The target was a restriction endonuclease type II-like domain-containing protein from Ktedonobacteria.

Target sequence: MSTAPFTPPTSYIEDRFFSFWQKHDIPYQLIRQYQIGPYYADFAHPESHVVIEIDGKAYHSTPEQVARDQRRQDQLEQWGWTVIRFIGSQVYRDPVRTIYRARNTIERQLYI

Starting antibody Fv, with heavy and light chains each numbered sequentially: VH: QITLKESGPTLVKPTQTLTLTCTVSGFSLTKYDVHWIRQPPGKALEWLGVIFINGNTNYNAAFMSRLTITKDNSKNQVVLTMNNMDPVDTATYYCARFDVDDLAFAYWGQGTLVTVSS VL: DIQMTQSPSSLSASVGDRVTITCKASQDISKFLAWYQQKPGKAPKLLIYDASTRATGVPDRFSGSGYGTDFTFTISSLQPEDIATYFCQQMYSPPFTFGQGTKLEIK

Here is the predicted structure of the unmutated complex.
Amino acid sequence: MSTAPFTPPTSYIEDRFFSFWQKHDIPYQLIRQYQIGPYYADFAHPESHVVIEIDGKAYHSTPEQVARDQRRQDQLEQWGWTVIRFIGSQVYRDPVRTIYRARNTIERQLYI
Amino acid sequence: QITLKESGPTLVKPTQTLTLTCTVSGFSLTKYDVHWIRQPPGKALEWLGVIFINGNTNYNAAFMSRLTITKDNSKNQVVLTMNNMDPVDTATYYCARFDVDDLAFAYWGQGTLVTVSS
Amino acid sequence: DIQMTQSPSSLSASVGDRVTITCKASQDISKFLAWYQQKPGKAPKLLIYDASTRATGVPDRFSGSGYGTDFTFTISSLQPEDIATYFCQQMYSPPFTFGQGTKLEIK
């Protein structure tokens, strides 16, 4: 009948960001776990080609993890996406500011 | 030189519709959200609603059945419309600019007192 | 809706006194609290945002502290020009609610 989509589980910090986005009625729809090539973006706004990435991982990334993350971002940008990235502590401590900064990024791309 | 200024009637009869205009200068309505906030005499400030940069709105549920906020970016105007006014709606009405860096209202209009009486 | 309750509702103090006003939120609002000063017939003036950060141009005798539900606003040495009503506001979620205000008078 249907194939269930396979998507990675959402993290607490991603849920927190999205809950504030909804709570403040930010007037752009985000798609969670949006597939772009081999990658699943935490959030995307396809009309503006904006990807929002929230690093829910430990603050102490290894050099290998840093390199992987940079290659991912370079590929998304090469494919025409604007990537805005927040670390987990920013979203945890300052969620209201992060949603409005992401909203502003979407608006800059829509109105270039 | 950022300014906001409320204008409109100062006296309204019960059941009438209030229309207030917020005229802004020194910034663009395509770059900033504008909020409406009122203060009944001697009472707390009450948040009424916001018009976002893209023209969508969010209203305080207590007022949403009779509140409309619109704007005209080219005229630098934000317009508040409130239907079915009652004497309890007597208040000073303010428009204010939301700033993301502060997450607060650093810029307010001078306010306009609207009295609702027969 | 998040209720903001201020204490005291009014107070009198002498020039040079330390003044403390409290604000309590009905739920956790993290740091998203602002303090305003309002003089009669005037629009509110932002003094403090993010619970403890002074707005540009605000004298350092004004300070704020707190996190979660309990917040404090302090004037370290009261000046004659500080006669006003002071109130808090939460920015955690709409509707963005205000405290009822504290009227400050000087003896």
């Amino acid at each position: 009948m249907s194939t269930a989509p396979f998507t990675p589980p959402t993290s607490y910090i991603e849920d927190r960001f999205f809950s504030f986005w909804q709570k403040h009625d930010i007037p752009y729809q985000l798609i969670r776990q949006y597939q772009i090539g081999p990658y699943y973006a935490d959030f995307a706004h396809p009309e503006s080609h904006v990807v929002i990435e929230i690093d829910g991982k430990a603050y102490h990334s290894t050099p290998e993890q840093v390199a992987r993350d940079q290659r991912r971002q370079d590929q998304l940008e090469q494919w025409g996406w604007t990537v805005i990235r927040f670390i987990g502590s920013q979203v945890y401590r300052d969620p209201v500011r992060t949603i409005y900064r992401a909203r502003n990024t979407i608006e800059r791309q829509l109105y270039i | 030189q950022i300014t906001l200024k409320e204008s409109g009637p100062t006296l309204v009869k019960p059941t009438q519709t209030l229309t207030l205009t917020c005229t802004v200068s020194g910034f663009s309505l395509t770059k900033y959200d504008v909020h409406w906030i009122r203060q009944p005499p001697g009472k707390a400030l009450e948040w009424l609603g916001v018009i976002f940069i893209n023209g969508n709105t969010n209203y305080n549920a207590a007022f949403m059945s009779r509140l409309t906020i619109t704007k005209d970016n080219s005229k630098n105007q934000v317009v508040l419309t409130m239907n079915n006014m009652d004497p309890v709606d007597t208040a000073t009405y303010y428009c204010a600019r939301f700033d993301v860096d502060d997450l607060a209202f650093a810029y307010w209009g001078q306010g306009t007192l609207v009295t609702v009486s027969s | 809706d998040i209720q903001m309750t201020q204490s005291p509702s009014s107070l009198s103090a002498s020039v040079g006194d330390r003044v403390t006003i409290t604000c309590k939120a009905s739920q956790d609002i993290s740091k998203f609290l602002a303090w305003y000063q309002q003089k009669p017939g005037k629009a509110p003036k932002l003094l403090i945002y993010d619970a403890s950060t002074r707005a540009t141009g605000v004298p350092d005798r004004f300070s704020g502290s707190g996190y979660g539900t309990d917040f404090t606003f302090t004037i370290s040495s009261l000046q004659p020009e500080d006669i006003a009503t002071y109130f808090c506001q939460q920015m955690y979620s709409p509707p963005f609610t205000f405290g009822q205000g504290t009227k400050l008078e000087i003896k």

All structures and outcomes here were predicted rather than measured, and real binding may differ.

## Step 1: heavy 98, light 49

The call for heavy Phe98Val/light Tyr49Phe: predicted binding was down. Heavy Phe98 in CDR-H3 had rested against target Tyr100, and valine, probably too short to reach, made no lasting contact. The light framework substitution lost only a faint touch on target Arg97. The starting antibody remained the working design.

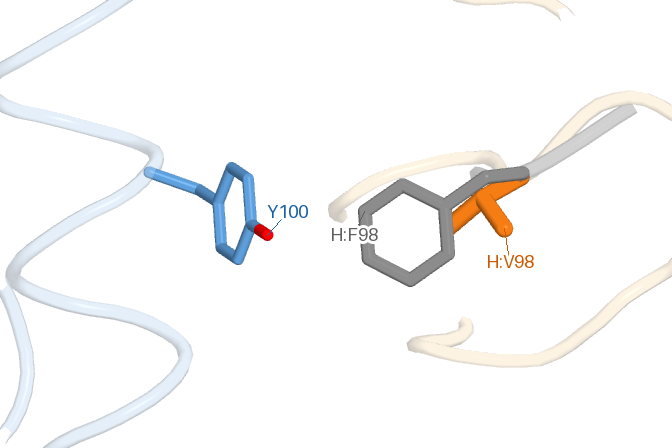
Heavy Phe98Val beside target Tyr100, with the old side chain in gray, the new one in orange and the target in blue. The close-ups each come from a single predicted structure, whose polar contacts are dashed; the text follows the consensus of the predictions, so the two can differ.

## Step 2: heavy 32, light 91

The short version for heavy Tyr32Arg/light Met91Gln: much weaker predicted binding. Neither residue at heavy 32 in CDR-H1 held a target contact, and light 91 in CDR-L3 grazed target His24 and Val96 before and after. Elsewhere, heavy Asp101 lost its salt bridge to target Arg101, but the contacts did not clearly explain so large a drop. Both substitutions were discarded.

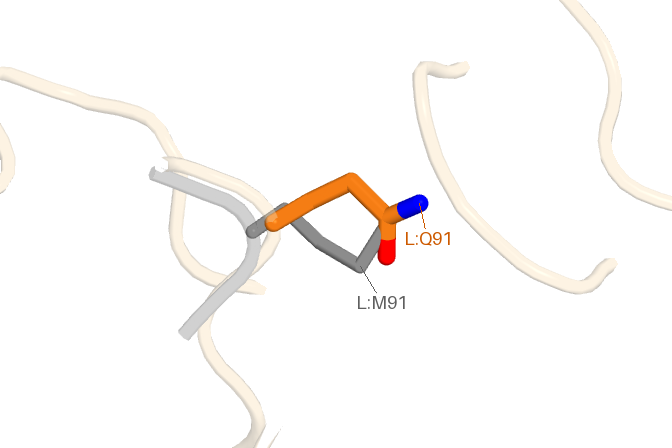
Light Met91Gln, with no target residue near enough to be drawn.

## Step 3: heavy 100, light 92

With heavy Val100Ala/light Tyr92Trp, the antibody was predicted to bind far less tightly. Heavy Val100 in CDR-H3 had leaned on target Tyr100, while light Tyr92 in CDR-L3 had met target Phe20 and hydrogen-bonded through its backbone to target His24. The variant could not be placed reliably and was dropped. Lost packing at one site or excess bulk at the other may have contributed.

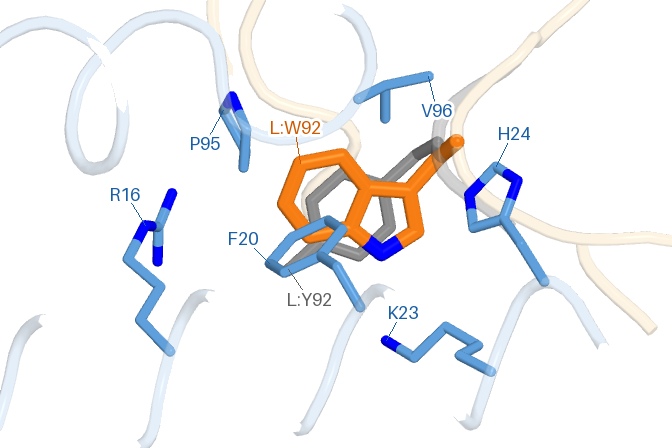
Light Tyr92Trp near target Phe20, Lys23, His24 and their neighbors.

## Step 4: heavy 103, light 92

The modelled interface for heavy Leu103Asp/light Tyr92Thr was far worse than the working design's. Heavy Leu103 in CDR-H3 had lain against target Val96 and Arg97. Aspartate put a charge in place of that nonpolar surface, and threonine removed the light-chain ring beside target Phe20. Either could have hurt, but the binding geometry was too uncertain to tell. Neither was kept.

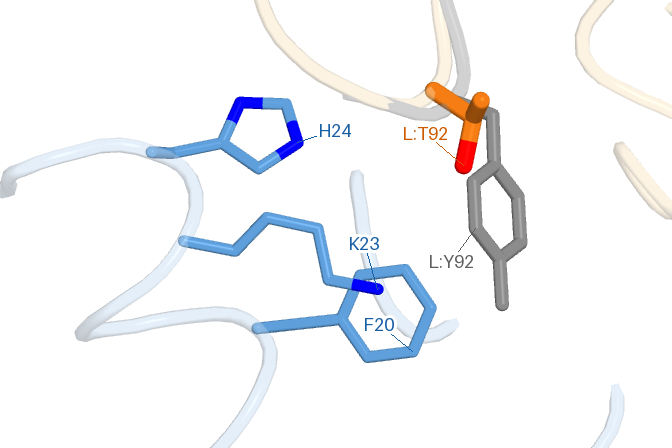
Light Tyr92Thr laid onto the earlier design's pose, with target Phe20, Lys23 and His24.

## Step 5: light 92 and 96

For light Tyr92Arg/light Phe96Met, the call was a steep fall in predicted binding. These CDR-L3 rings had contacted target Phe20 and His24, respectively. Flexible side chains may have matched those helix residues poorly, though no dependable arrangement emerged to show it. The working design was unchanged.

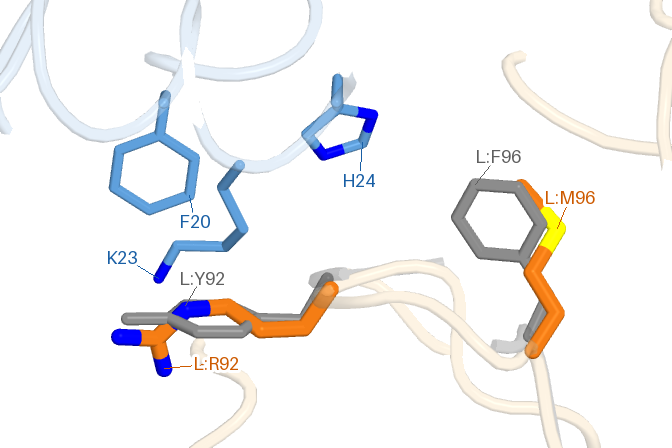
Light Tyr92Arg/light Phe96Met overlaid on the earlier design's pose, with target Phe20, Lys23 and His24.

## Step 6: heavy 52 and 100

In short, heavy Phe52Arg/heavy Val100Met was expected to bind much worse. Heavy Phe52 in CDR-H2 had covered target Pro27, a natural partner for an aromatic ring. Arginine brought a charge there, and methionine lengthened the side chain that had met target Tyr100. The new contacts could not be assigned with confidence, and the pair was set aside.

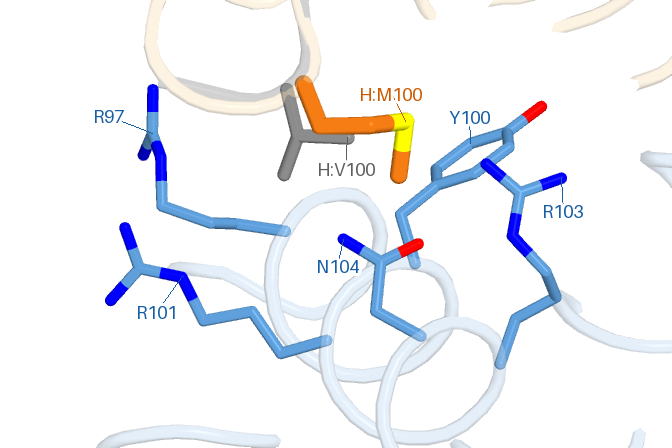
Heavy Val100Met laid onto the earlier design's pose, near target Arg97, Tyr100 and Arg101.

## Step 7: heavy 100 and 103

With heavy Val100Ile/heavy Leu103Ile, the antibody appeared far less tightly bound in the prediction. The original CDR-H3 pair had fitted against target Val96, Arg97 and Tyr100, whereas the variant had no trustworthy placement. Both replacements were still hydrophobic, which suggested that shape mattered along this helix. Neither was carried forward.

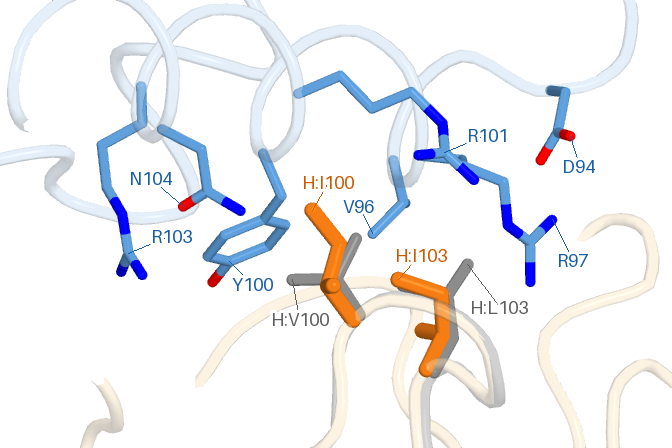
Heavy Val100Ile/heavy Leu103Ile with target Val96, Arg97, Tyr100 and surrounding residues.

## Step 8: heavy 54 and 56

The computed interface for heavy Asn54Ser/heavy Asn56Ser was better than the working design's. Both CDR-H2 asparagines had pressed on target Pro27. Heavy Ser56 kept that contact, while heavy Ser54 only skimmed target Pro27, Tyr28, Glu107 and Tyr111. Heavy Asn58 gained a hydrogen bond to target Asp25, perhaps because smaller neighbors let the loop settle. Both serines entered the working design.

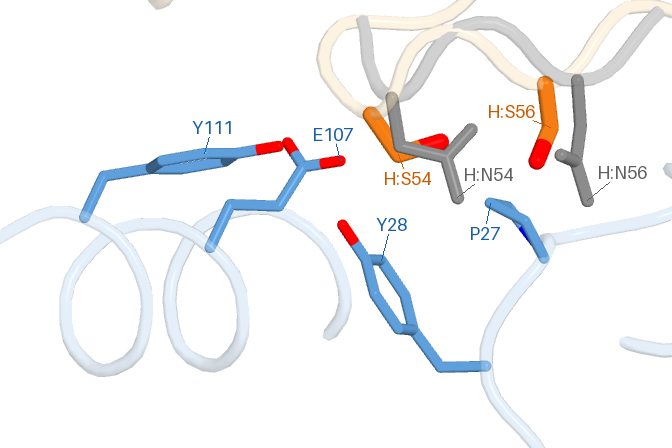
Heavy Asn54Ser/heavy Asn56Ser with target Pro27, Tyr28, Glu107 and Tyr111.

## Step 9: heavy 100, light 92

The call on heavy Val100Tyr/light Tyr92Arg: predicted binding was sharply down. Heavy Val100 had touched target Tyr100 and made a backbone hydrogen bond to target Arg97. A large ring may have crowded that site, and arginine again removed the aromatic partner of target Phe20. The variant's position on the target was unresolved, and it was discarded.

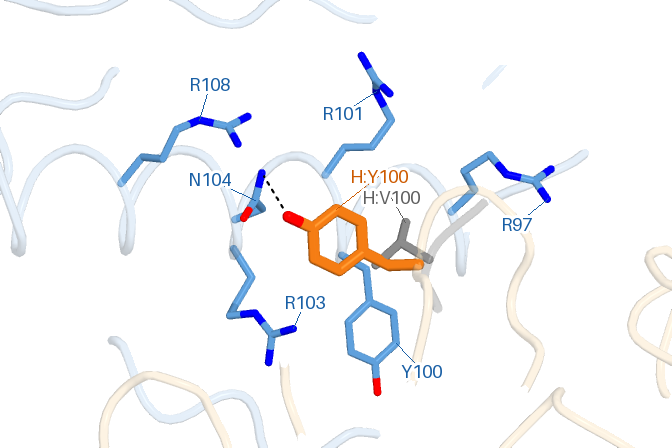
Heavy Val100Tyr among target residues including Arg97, Tyr100, Arg101 and Asn104.

## Step 10: heavy 52, light 94

The short version for heavy Phe52Trp/light Pro94His: better predicted binding. Where phenylalanine had met only target Pro27, the broader tryptophan spanned target His24, Asp25, Ile26, Pro27 and Tyr100. In CDR-L3, light His94 kept proline's packing against target His24 and added hydrogen bonds to that residue's backbone and to target Asp25. It also bonded backbone to backbone with target Lys23, plausibly using the amide hydrogen that proline lacks.

Nearby, light Met91 gained a backbone hydrogen bond to target His24 and light Tyr92 reached target Lys23, although heavy Val100 lost its bond to target Arg97. Both substitutions were adopted, with their separate contributions unknown.

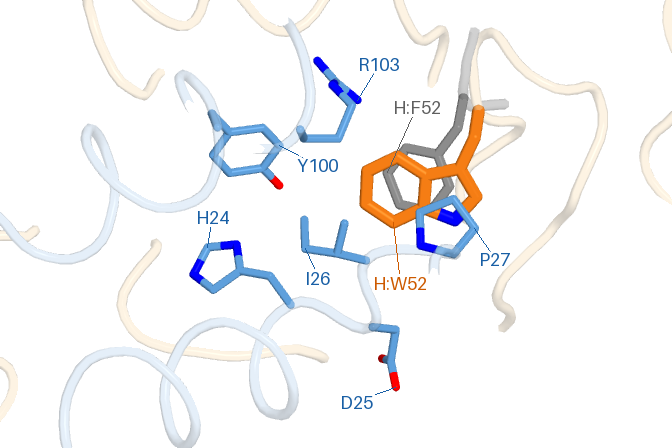
Heavy Phe52Trp with target His24 through Pro27, Tyr100 and Arg103.

## Step 11: heavy 54 and 58

With heavy Ser54Tyr/heavy Asn58Met, the antibody was expected to bind less tightly. In CDR-H2, tyrosine found new contacts with target Leu110 and Tyr111. Methionine stayed against target Asp25 but lacked asparagine's hydrogen bond to it. Losing that polar partner may have outweighed the added packing, and the pair was not kept.

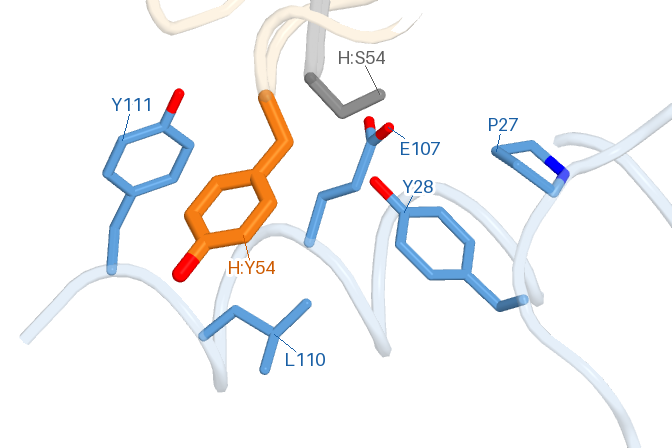
Heavy Ser54Tyr with target Pro27, Tyr28, Glu107, Leu110 and Tyr111.

## Step 12: light 50 and 92

The predicted interface for light Asp50Asn/light Tyr92Asn fell far below the working design's. Neutralizing light Asp50 in CDR-L2 reduced its salt bridge with target Arg97 to a glancing contact. Light Asn92 retained the backbone bond to target His24 but lost the packing against target Phe20 and Lys23. Light Lys31 also lost its salt bridge to target Asp94, along with its close approach to the like-charged target Arg97. Both charge pairing and packing plausibly mattered, and the working design stood.

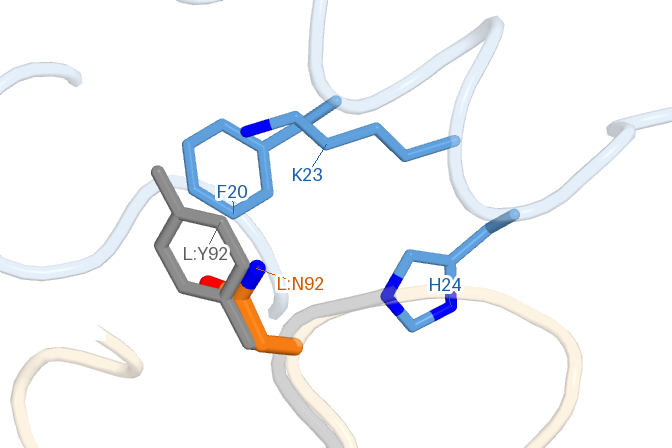
Light Tyr92Asn with target Phe20, Lys23 and His24.

## Step 13: heavy 52, light 32

For heavy Trp52Leu/light Phe32Tyr, the call was roughly flat predicted binding. Of tryptophan's contacts, leucine retained only target Pro27. Light Tyr32 in CDR-L1 still covered target Asp94, Pro95 and Val96, and added hydrogen bonds to Asp94 and the Val96 backbone. Heavy Ser54 gained a hydrogen bond to target Tyr28, as did heavy Asn58 to the backbone of target Asp25. Gains and losses may have cancelled, and neither substitution was adopted.

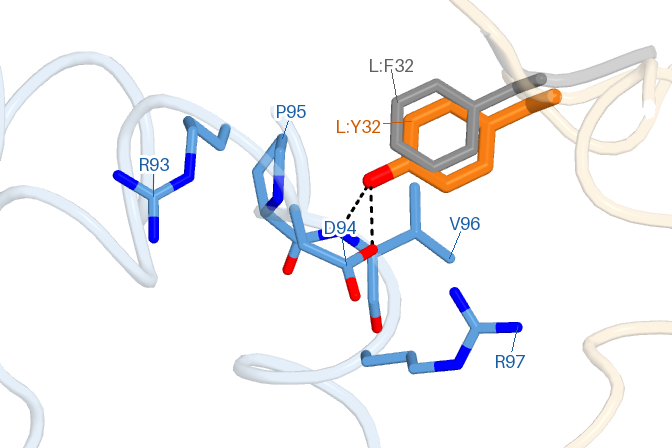
Light Phe32Tyr beside target Arg93 through Arg97.

## Step 14: heavy 52 and 98

In brief, heavy Trp52Leu/heavy Phe98Ile gave much worse modelled binding. Leucine again reached only target Pro27, and isoleucine held no stable contact. Target Tyr100 lost its packing with heavy 52, 98 and 100 together, a plausible cause of the decline. The pair was dropped.

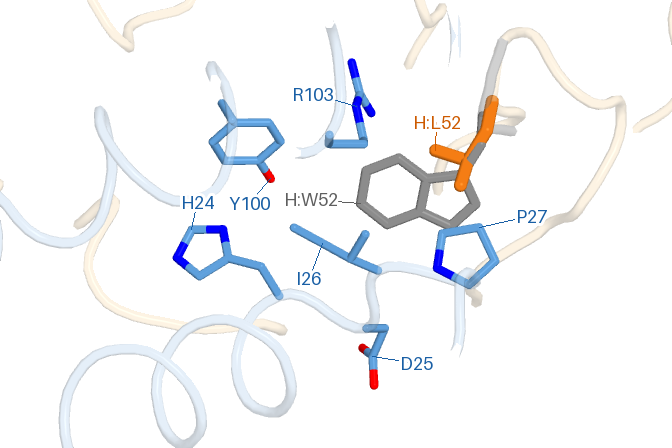
Heavy Trp52Leu with target His24 through Pro27, Tyr100 and Arg103.

## Step 15: heavy 100, light 94

With heavy Val100Ile/light His94Trp, the antibody was predicted to bind much less tightly. Isoleucine stayed against target Tyr100 and made a backbone hydrogen bond to target Arg97, while heavy Trp52 gained contact with target Arg103. Light Trp94 kept the backbone bond to target Lys23 and the packing against target His24, but lost histidine's hydrogen bonds to target His24 and Asp25. Those losses may have hurt, although the isoleucine had also featured in the poor result of step 7. Neither was retained.

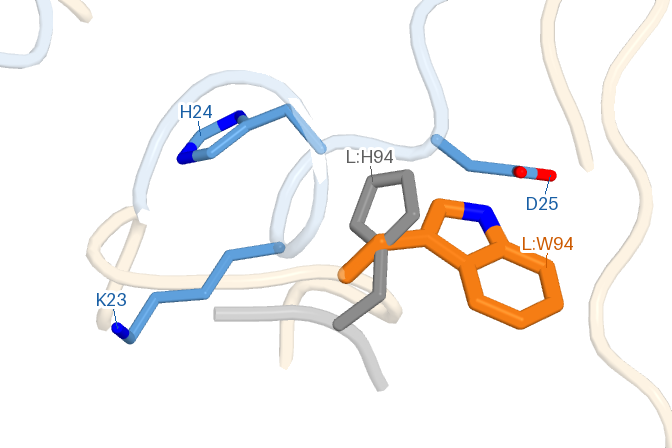
Light His94Trp with target Lys23, His24 and Asp25.

## The resulting design

The best design carried heavy Phe52Trp/heavy Asn54Ser/heavy Asn56Ser/light Pro94His. It was predicted to bind far better than the starting antibody, with a confidently modelled interface.

Final sequence: VH: QITLKESGPTLVKPTQTLTLTCTVSGFSLTKYDVHWIRQPPGKALEWLGVIWISGSTNYNAAFMSRLTITKDNSKNQVVLTMNNMDPVDTATYYCARFDVDDLAFAYWGQGTLVTVSS VL: DIQMTQSPSSLSASVGDRVTITCKASQDISKFLAWYQQKPGKAPKLLIYDASTRATGVPDRFSGSGYGTDFTFTISSLQPEDIATYFCQQMYSHPFTFGQGTKLEIK

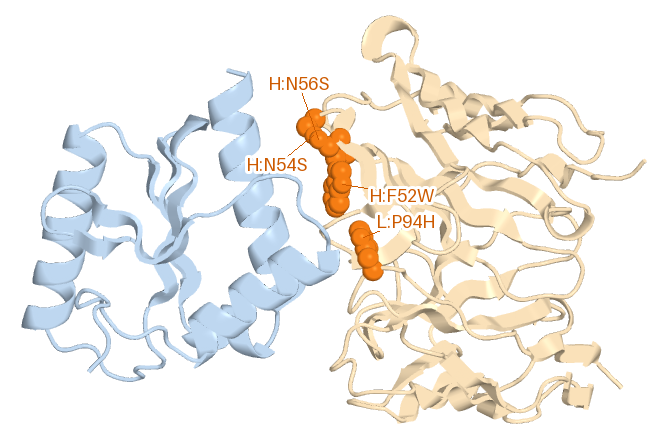
The whole final complex, with the target in pale blue, the antibody in pale orange and side chains that differ from the start as orange spheres.

## What the predictions favored

Along target Lys23 to Pro27, the predictions favored a broad ring at heavy 52, small serines at heavy 54 and 56, and hydrogen-bonding side chains at heavy 58 and light 94. Aromatic light Tyr92 and Phe96 covered target Phe20 and His24.

From target Asp94 to Tyr100, they favored aromatic heavy Phe98 and light Phe32, where tyrosine also looked acceptable, alongside aliphatic heavy Val100 and Leu103. Salt bridges joined heavy Asp33 to target Arg103, light Asp50 to target Arg97, and light Lys31 to target Asp94.

Because substitutions came in pairs, single-position preferences remained inferences. Every variant that replaced light Tyr92 or heavy Phe98, Val100 or Leu103 fared worse, even when the change was conservative. The predictions argued against reshaping those positions, neutralizing light Asp50, or trading the hydrogen bonds around target Asp25 for hydrophobic bulk.